How does a binder grip a surface that is greasy in the middle and polar around the edges? This site on an antibiotic biosynthesis monooxygenase family protein from Pseudomonas sets phenylalanines and valines among threonine, histidine, arginine, glutamate and amide side chains, spread over helices, a loop and a strand. A binder has to cover the nonpolar parts while leaving any polar group it buries with a partner.

The target sequence, possibly one domain of the protein, is: MHINAINTLEVRFAEEPDDSFEQRLAVYRERFEAEQGCVGFSVSRSQLEPHLWLLTGHWANAAQMTEHFHTEGMTELVRELVEYQASVNFASFSKVITED

The starting nanobody is: QVQLVESGGGSVQAGGSLRLSCAASGYGLSRLSFGWFRQAPGKEREGVAALYTGSGSTYYADSVKGRFTVSLDNAKNTVYLQMNSLKPEDTALYYCAAILNDPGFPGPFGIVLYWGQGTQVTVSA

In silico complex, binder last:
């Protein structure tokens, strides 16, 4: 499956999250990866800023990515991040260079 | 966790006014914006107004623009919806919402993180 859209959540924690939160992120990752059109979902930490994390969804198309934005899973994740005193910035992108 | 408690709903004749209040409490409020939504019987819930706490700017649905005003009292963490020139079509259950608004998220209402219980507004002809 080709990736034609991606979304990012840039997350800056006030305090480094604990191991139980990381395990809950793994559950969200599995849940999102089961959604239609999801090619992958990754959780990454900045190599220079340990409070800065990047959550990235890779999608077959923009429509499926947009449907993801309105799911209970996305709302629950964002709510948990806010309750962990994190700031969250969203971005979404479409593929610019296509290959036939 | 955030709690939202609406008040001020009631019955009024067309052309009248009501002021809804939403007392917000809980942790993390300074990073959230607020919205008002409504749901008429048999219809989907729709966004009515938003107040973006960072910029202080507001958004209104076309159906209420010029008639409704959203405002915030920061000292009390209370959001208001002033509703003037009310019409029977404004009859609905009105919800306060705490939202995370971000320019990278499509739409004026962002992601609704918390809902109030709702307050009924009834406008008779």
């Amino acid at each position: 499956m080709h990736i034609n859209a991606i979304n990012t959540l840039e997350v800056r924690f006030a305090e480094e999250p604990d191991d139980s939160f990381e395990q809950r992120l793994a559950v969200y990752r599995e849940r999102f990866e089961a959604e239609q059109g999801c090619v992958g979902f990754s959780v990454s930490r900045s190599q220079l800023e340990p409070h800065l994390w990047l959550l990235t969804g890779h999608w077959a198309n923009a429509a499926q990515m947009t449907e993801h934005f309105h799911t209970e899973g996305m709302t629950e994740l964002v709510r948990e991040l806010v309750e962990y005193q994190a700031s969250v910035n969203f971005a979404s992108f479409s593929k610019v260079i296509t290959e036939d | 966790q955030v709690q939202l408690v609406e008040s001020g709903g009631g019955s009024v004749q067309a052309g009248g006014s009501l002021r809804l209040s939403c007392a917000a409490s809980g942790y993390g409020l300074s990073r959230l914006s607020f919205g008002w939504f409504r749901q008429a019987p048999g219809k989907e819930r729709e966004g009515v107004a938003a107040l973006y706490t960072g910029s202080g700017s507001t958004y209104y649905a076309d159906s209420v623009k010029g008639r409704f005003t959203v405002s915030l009292d920061n000292a009390k963490n209370t959001v208001y919806l002033q509703m003037n020139s009310l019409k029977p079509e404004d009859t609905a259950l009105y919800y306060c919402a705490a939202i995370l608004n971000d320019p990278g998220f499509p739409g004026p209402f962002g992601i609704v993180l918390y809902w109030g219980q709702g307050t009924q507004v009834t406008v008779s002809a």

All structures and binding effects here come from calculation, not from experiment. Numbering runs sequentially along each chain, with no antibody scheme, and every mutation is in the nanobody. Each variant is built on the best design so far, the baseline, and compared with it.

At the start, CDR3 lies across the target's Phe69, Thr75, Val78 and Phe90 and reaches Arg79 and Glu83. CDR1 hydrogen bonds to the target loop at Gln85 and Ala86.

What happens when Phe105 and Ile111, both in CDR3, are mutated to Tyr? The pair is predicted to improve binding. Tyr105 keeps the old ring's contacts with the target's Phe69 and Phe90 and adds a hydrogen bond to His70. Tyr111 covers Thr75, Val78 and Phe90 as isoleucine did, but also reaches Phe69 and hydrogen bonds to its backbone and to Thr75, both backbone and side chain. Tyrosine plausibly suits this mixed surface by offering a ring and a hydroxyl together, though neither mutation can be credited alone. Both enter the baseline.

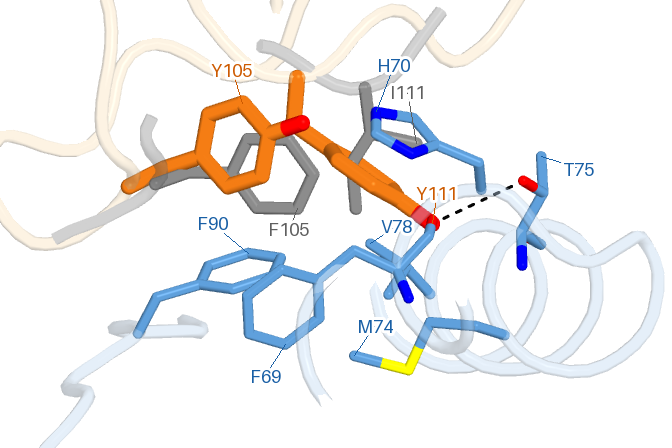
Ile111 to Tyr and Phe105 to Tyr near the target's Phe69, His70, Thr75 and Phe90, with old side chains gray, new ones orange and target residues blue. Dashes in these pictures mark polar contacts in a single prediction; the text counts only contacts that most of the models share.

How do Val112 to Ala and Leu113 to Gln fare in the same loop? They are predicted to be strongly deleterious, and the variant has no reliable placement on the target. Val112 only grazes the target's Thr75, whereas Leu113 rests against Val78 and Arg79 and hydrogen bonds to Arg79 through its backbone. A polar amide on that nonpolar patch is the likelier cause.

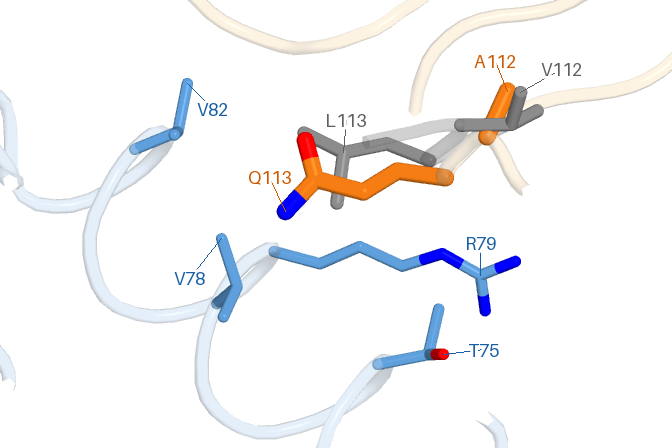
Leu113 to Gln and Val112 to Ala, laid onto the earlier pose beside the target's Thr75, Val78 and Arg79.

What of Gly104 to Ser, Tyr105 to Phe and Leu113 to Ala? The variant is far inferior by the score, and its binding mode is uncertain. Gly104 lies at the fringe of the target's Phe90 and Ala91, phenylalanine cannot keep the hydrogen bond to His70, and alanine offers Val78 little surface. Any of these could contribute.

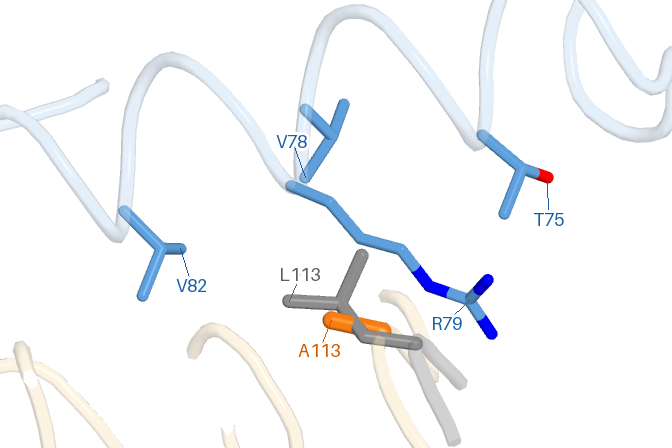
Leu113 to Ala beside the target's Val78, Arg79 and Val82.

Suppose Asp102 goes to His, Tyr111 to Leu and Leu113 to Gln? This is expected to reduce affinity sharply, and no dependable complex emerges. In the baseline, CDR3's Asp102 meets the target strand at Asn89 and hydrogen bonds to the Phe90 backbone. The variant alters that contact and both helix contacts at once, so the blame cannot be divided.

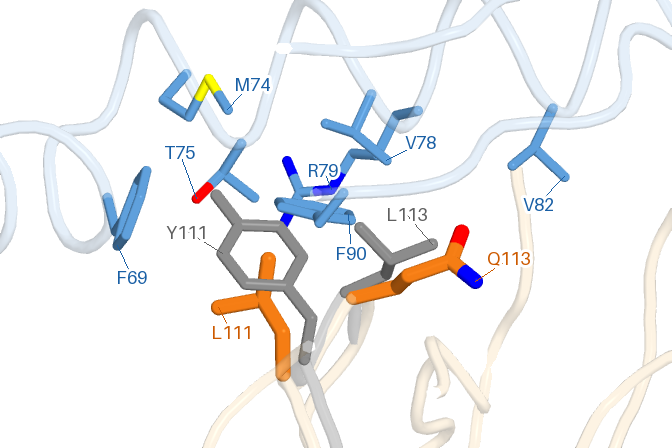
Tyr111 to Leu and Leu113 to Gln, laid onto the earlier pose near the target's Phe69, Thr75, Val78 and Arg79.

And Tyr105 to Met, Tyr111 to Leu and Leu113 to Tyr? Together they are predicted to impair binding severely, leaving the pose unresolved. The rings and hydroxyls facing the target's Phe69, His70 and Thr75 are gone, and a bulkier residue stands by Val78. Hydrophobic character alone does not seem to be enough.

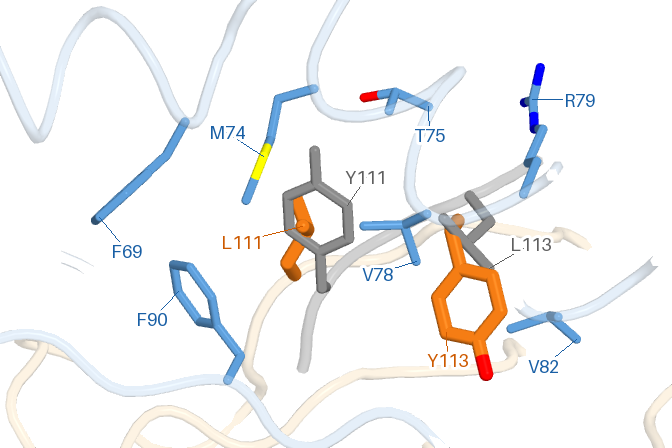
Tyr111 to Leu and Leu113 to Tyr by the target's Phe69, Thr75, Val78 and Arg79.

What does Tyr114 to Trp do at the end of CDR3? It is predicted to be beneficial. The tyrosine touches the target's Arg79 and hydrogen bonds to Glu83. Tryptophan gives up that bond but spreads over Arg79, Val82 and Glu83. The nanobody's Val2 also gains a backbone hydrogen bond to Glu83, while its Leu32 meets Val82 and its Arg31 meets Ala86. Broader coverage of the helix apparently outweighs the lost bond, and Trp114 joins the baseline.

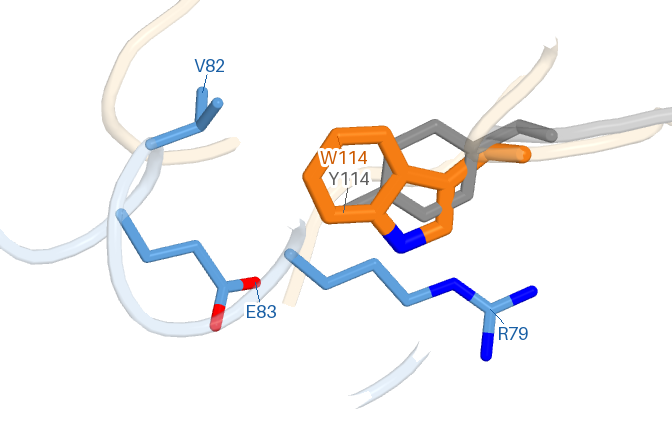
Tyr114 to Trp against the target's Arg79, Val82 and Glu83.

What follows from Leu113 to Thr with Trp114 to Phe? The variant is predicted to be highly deleterious and cannot be positioned with confidence. Both replacements are smaller, which probably thins the cover over the target's Val78, Arg79 and Val82. Threonine's branched shape may also fit poorly.

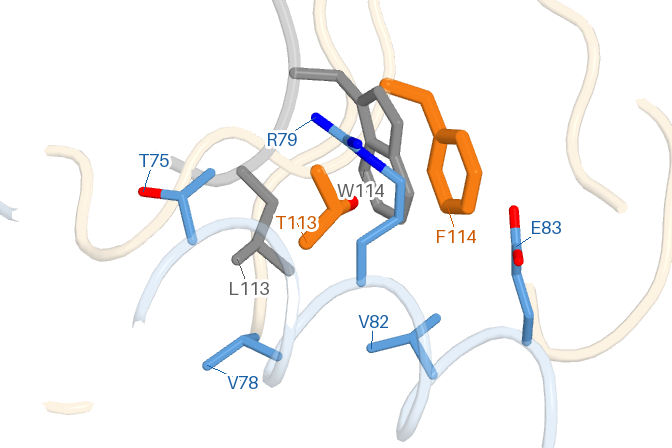
Leu113 to Thr and Trp114 to Phe along the target's Val78, Arg79, Val82 and Glu83.

How does Tyr111 to Ser compare? It is expected to reduce affinity greatly. Serine has a hydroxyl but only skims the target's Phe69 and Thr75, losing tyrosine's hydrogen bonds and its contact with Val78 and Phe90. The nanobody shifts, and even its distant Gln1 and Tyr27 let go of Glu83. A hydroxyl evidently needs a side chain long enough to deliver it.

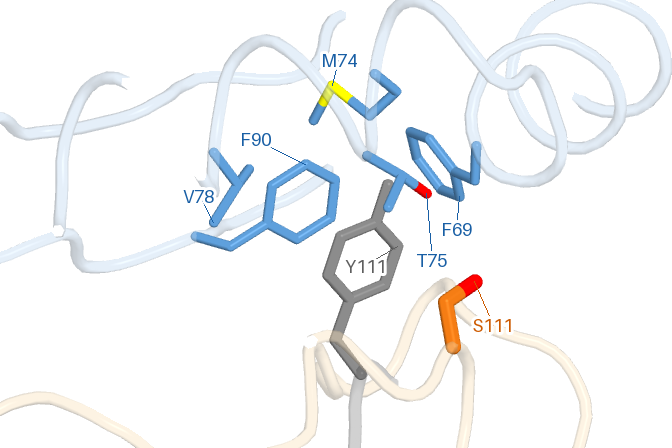
Tyr111 to Ser near the target's Phe69, Thr75, Val78 and Phe90.

What if Gly28 in CDR1 becomes Thr, Tyr111 returns to Ile and Trp114 returns to Tyr? The combination is inferior by the score. Thr28 makes fuller contact with the target's Val82, and Tyr114 recovers its hydrogen bond to Glu83. Ile111, however, meets Met74, Thr75 and Val78 without hydrogen bonding, and the nanobody's Val2 loses its bond to Glu83. The reversions probably cost more than Thr28 supplies.

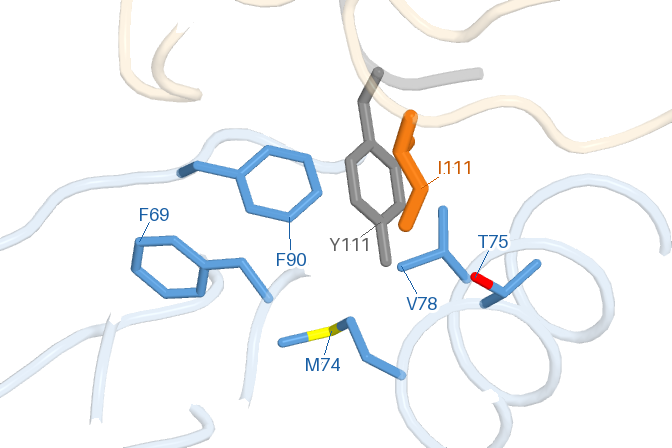
Tyr111 to Ile among the target's Met74, Thr75, Val78 and Phe90.

What is the effect of Tyr27 to Leu in CDR1? It is predicted to impair binding. The baseline ring leans on the target's Glu83, while leucine merely brushes Gln85. Since this is the only mutation, the ring's reach toward Glu83 appears useful.

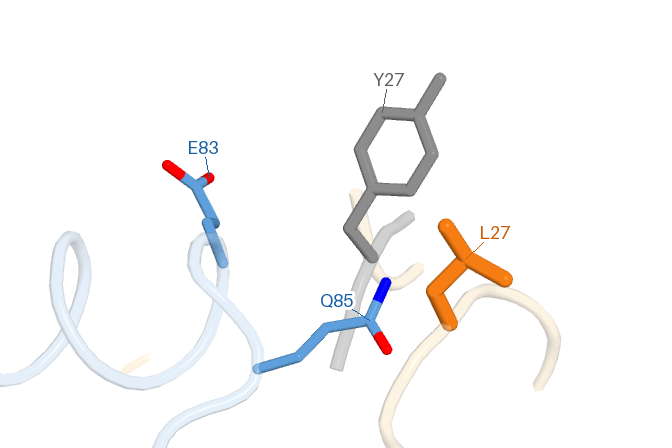
Tyr27 to Leu near the target's Glu83 and Gln85.

How about Arg31 to Gln, Tyr111 to Trp and Leu113 to Gln? The set is predicted to be strongly deleterious, with no trustworthy bound arrangement. CDR1's Arg31 hydrogen bonds to the backbone of the target's Gln85 and Ala86, which a shorter glutamine may not reach. Trp111 is bulkier and lacks the hydroxyl, but the accompanying mutations prevent a verdict on it.

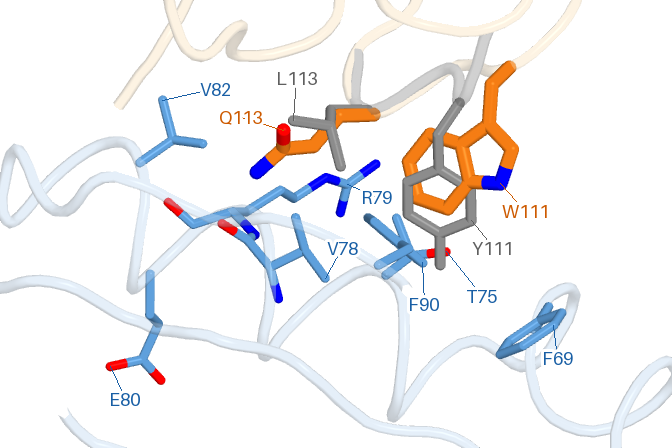
Tyr111 to Trp and Leu113 to Gln, laid onto the earlier pose near the target's Phe69, Thr75, Val78 and Arg79.

Where do Tyr105 to Ile and Tyr111 to Gly lead? They are expected to reduce affinity substantially. Ile105 leaves the target's Phe69 and Phe90 and only grazes Thr66, and Gly111 holds no lasting contact. The nanobody moves, and its N-terminus releases Glu83. The rings likely help to fix how CDR3 sits.

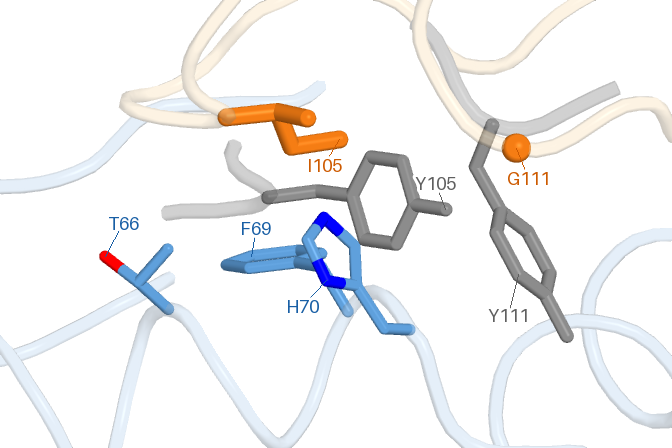
Tyr111 to Gly and Tyr105 to Ile, with the old binder laid onto the new pose near the target's Thr66, Phe69 and His70.

What comes of Leu32 to Phe, Asp102 to Ser and Tyr111 to Leu? The variant is predicted to impair binding. CDR1's Phe32 touches the target's Val82 just as leucine does. Ser102 stays against Phe90, but here lacks aspartate's hydrogen bond and its Asn89 contact. Leu111 retains only Val78, and the loss of tyrosine's hydrogen bonds is a plausible main cost.

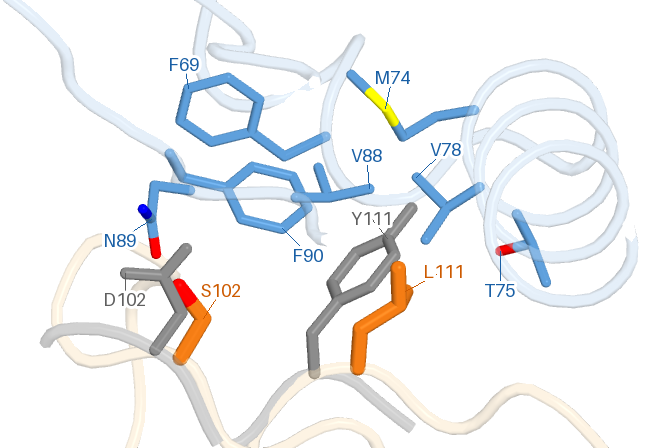
Tyr111 to Leu and Asp102 to Ser by the target's Thr75, Val78, Asn89 and Phe90.

And what of Arg31 to His, Ile99 to Phe and Asp102 to Ser? This combination is expected to enhance affinity. His31 keeps the hydrogen bond to the target's Gln85 backbone, drops the one to Ala86 and extends its contact to Ser87. This time Ser102 does bond to the Phe90 backbone, without aspartate's charge beside a nonpolar ring. Position 99 in CDR3 has no persistent target contact before or after, so any effect is probably indirect, perhaps through the neighboring Leu100, which trades Phe90 for Val82. The gain cannot be assigned to one mutation, and all three pass into the baseline.

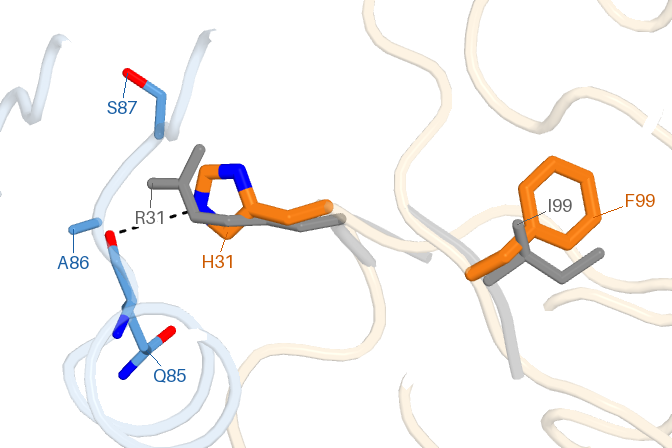
Arg31 to His and Ile99 to Phe, with the target's Gln85, Ala86 and Ser87.

What happens with His31 to Asp, Ser102 to Ile and Leu113 to Gln? The result is far inferior by the score. Asp31 leaves the target loop for Val82. Ile102 touches Val78, Val88, Asn89 and Phe90 but loses serine's hydrogen bond, and Gln113 bonds to Arg79 while abandoning Val78. The pose shifts and the nanobody's Gln1, Val2 and Tyr27 lose Glu83, so the new contacts seem to come at the expense of the overall fit.

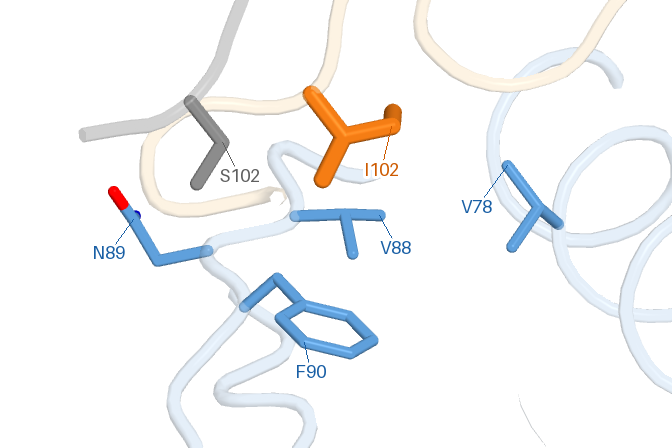
Ser102 to Ile by the target's Val78, Val88, Asn89 and Phe90.

How does the nanobody respond to Tyr111 to Phe? This is predicted to be strongly deleterious. The ring still lies against the target's Thr75, Val78 and Phe90, and touches Met74 in place of Phe69, but its hydrogen bonds to Phe69 and Thr75 vanish. A new backbone bond from the nanobody's Gly104 to Phe90 does not compensate. Only the hydroxyl has been removed, which is the clearest evidence that it matters. The contacts do not explain why the penalty exceeds that of some variants carrying Ile or Leu here.

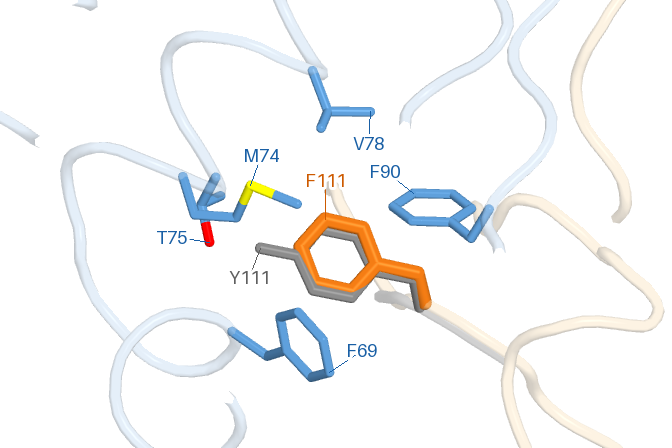
Tyr111 to Phe among the target's Phe69, Met74, Thr75, Val78 and Phe90.

What do Gly28 to Phe and Leu113 to Tyr bring? They are expected to reduce affinity by a wide margin. Phe28 settles against the target's Gln85 and Ala86, and the nanobody's His31 loses its close contact with both. Tyr113 keeps the backbone bond to Arg79, but its side chain lies on Thr75 and Val78 and leaves Arg79. The added bulk may displace existing contacts more than it supplements them.

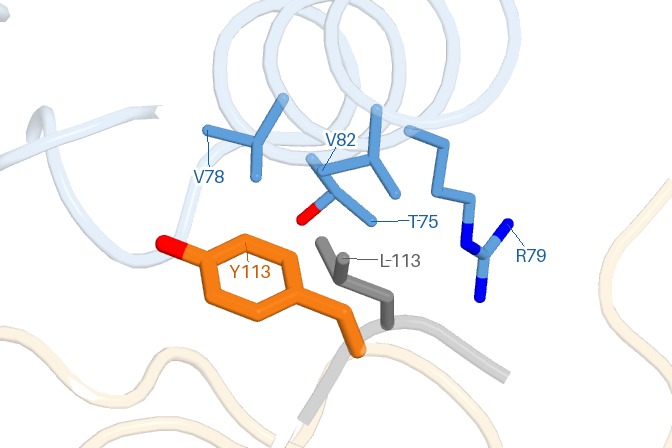
Leu113 to Tyr beside the target's Thr75, Val78 and Arg79.

How do Tyr27 to Arg, Gly28 to His and Ser102 to Thr perform? They are predicted to impair binding. Despite its opposite charge, Arg27 hardly reaches the target's Glu83. His28 hydrogen bonds to Gln85 and the Glu83 backbone, and Thr102 swaps the Phe90 bond for bonds to Asn89 and the Val88 backbone. Meanwhile the nanobody's His31 loses Ala86 and Ser87, and its Val2 loses Glu83. The new hydrogen bonds apparently do not repay those losses.

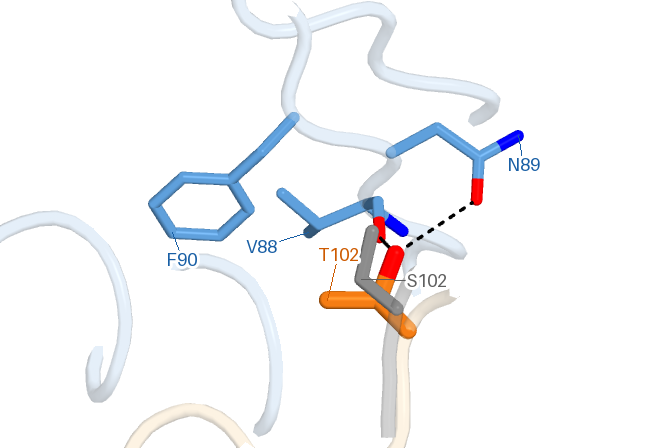
Ser102 to Thr along the target's Val88, Asn89 and Phe90.

What about Tyr27 to Trp, Leu113 to His and Trp114 to Gln? The variant is far inferior by the score, and the prediction settles on no credible pose. All three positions face the target helix between Val78 and Glu83. More polar residues at 113 and 114 probably cover it poorly, and the effect of Trp27 cannot be separated from theirs.

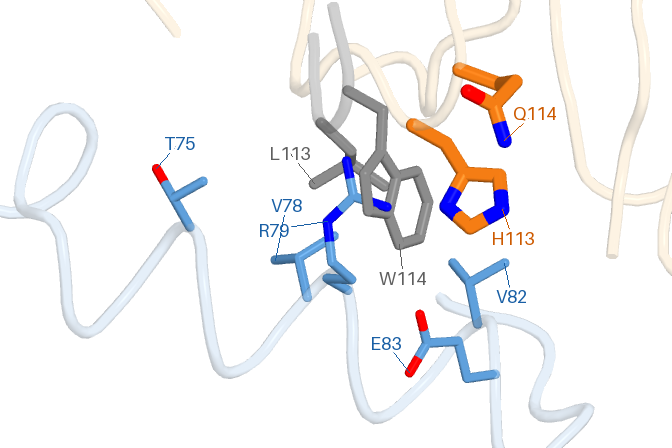
Leu113 to His and Trp114 to Gln by the target's Val78, Arg79, Val82 and Glu83.

The best design overall is therefore the baseline carrying His31, Phe99, Ser102, Tyr105, Tyr111 and Trp114. It is far superior to the start by the score, and its interface is modelled with confidence.

Its sequence is: QVQLVESGGGSVQAGGSLRLSCAASGYGLSHLSFGWFRQAPGKEREGVAALYTGSGSTYYADSVKGRFTVSLDNAKNTVYLQMNSLKPEDTALYYCAAFLNSPGYPGPFGYVLWWGQGTQVTVSA

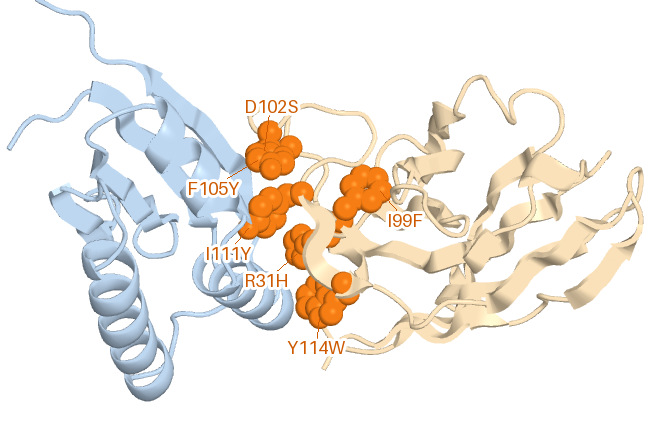
The final complex, with the target pale blue, the nanobody pale orange and side chains that differ from the start as orange spheres.

For this target, the predictions favor a nonpolar CDR3 face with precisely placed hydrogen bonds. The best supported choice is tyrosine at binder position 111, with its ring over the target's Val78 and Phe90 and its hydroxyl able to reach Phe69 and Thr75. An aromatic residue at 105 covers Phe69 and Phe90, and tryptophan at 114 spans Arg79, Val82 and Glu83. Leucine at 113 appears to suit Val78 and Arg79: every variant replacing it is predicted to be much worse, although it is never mutated alone.

Around that core, the predictions favor tyrosine at 27 against the target's Glu83, and a side chain able to hydrogen bond to the target backbone at both 31 and 102, facing Gln85 and Phe90 respectively. Histidine and serine fill those roles, though their benefit appears only together with Phe99. The predictions argue against removing either the ring or the hydroxyl at 111, against shrinking 113 and 114 or making them polar, and against adding contacts, as with larger residues at 28, when these come with a looser hold on the target's Glu83 or its neighboring loop.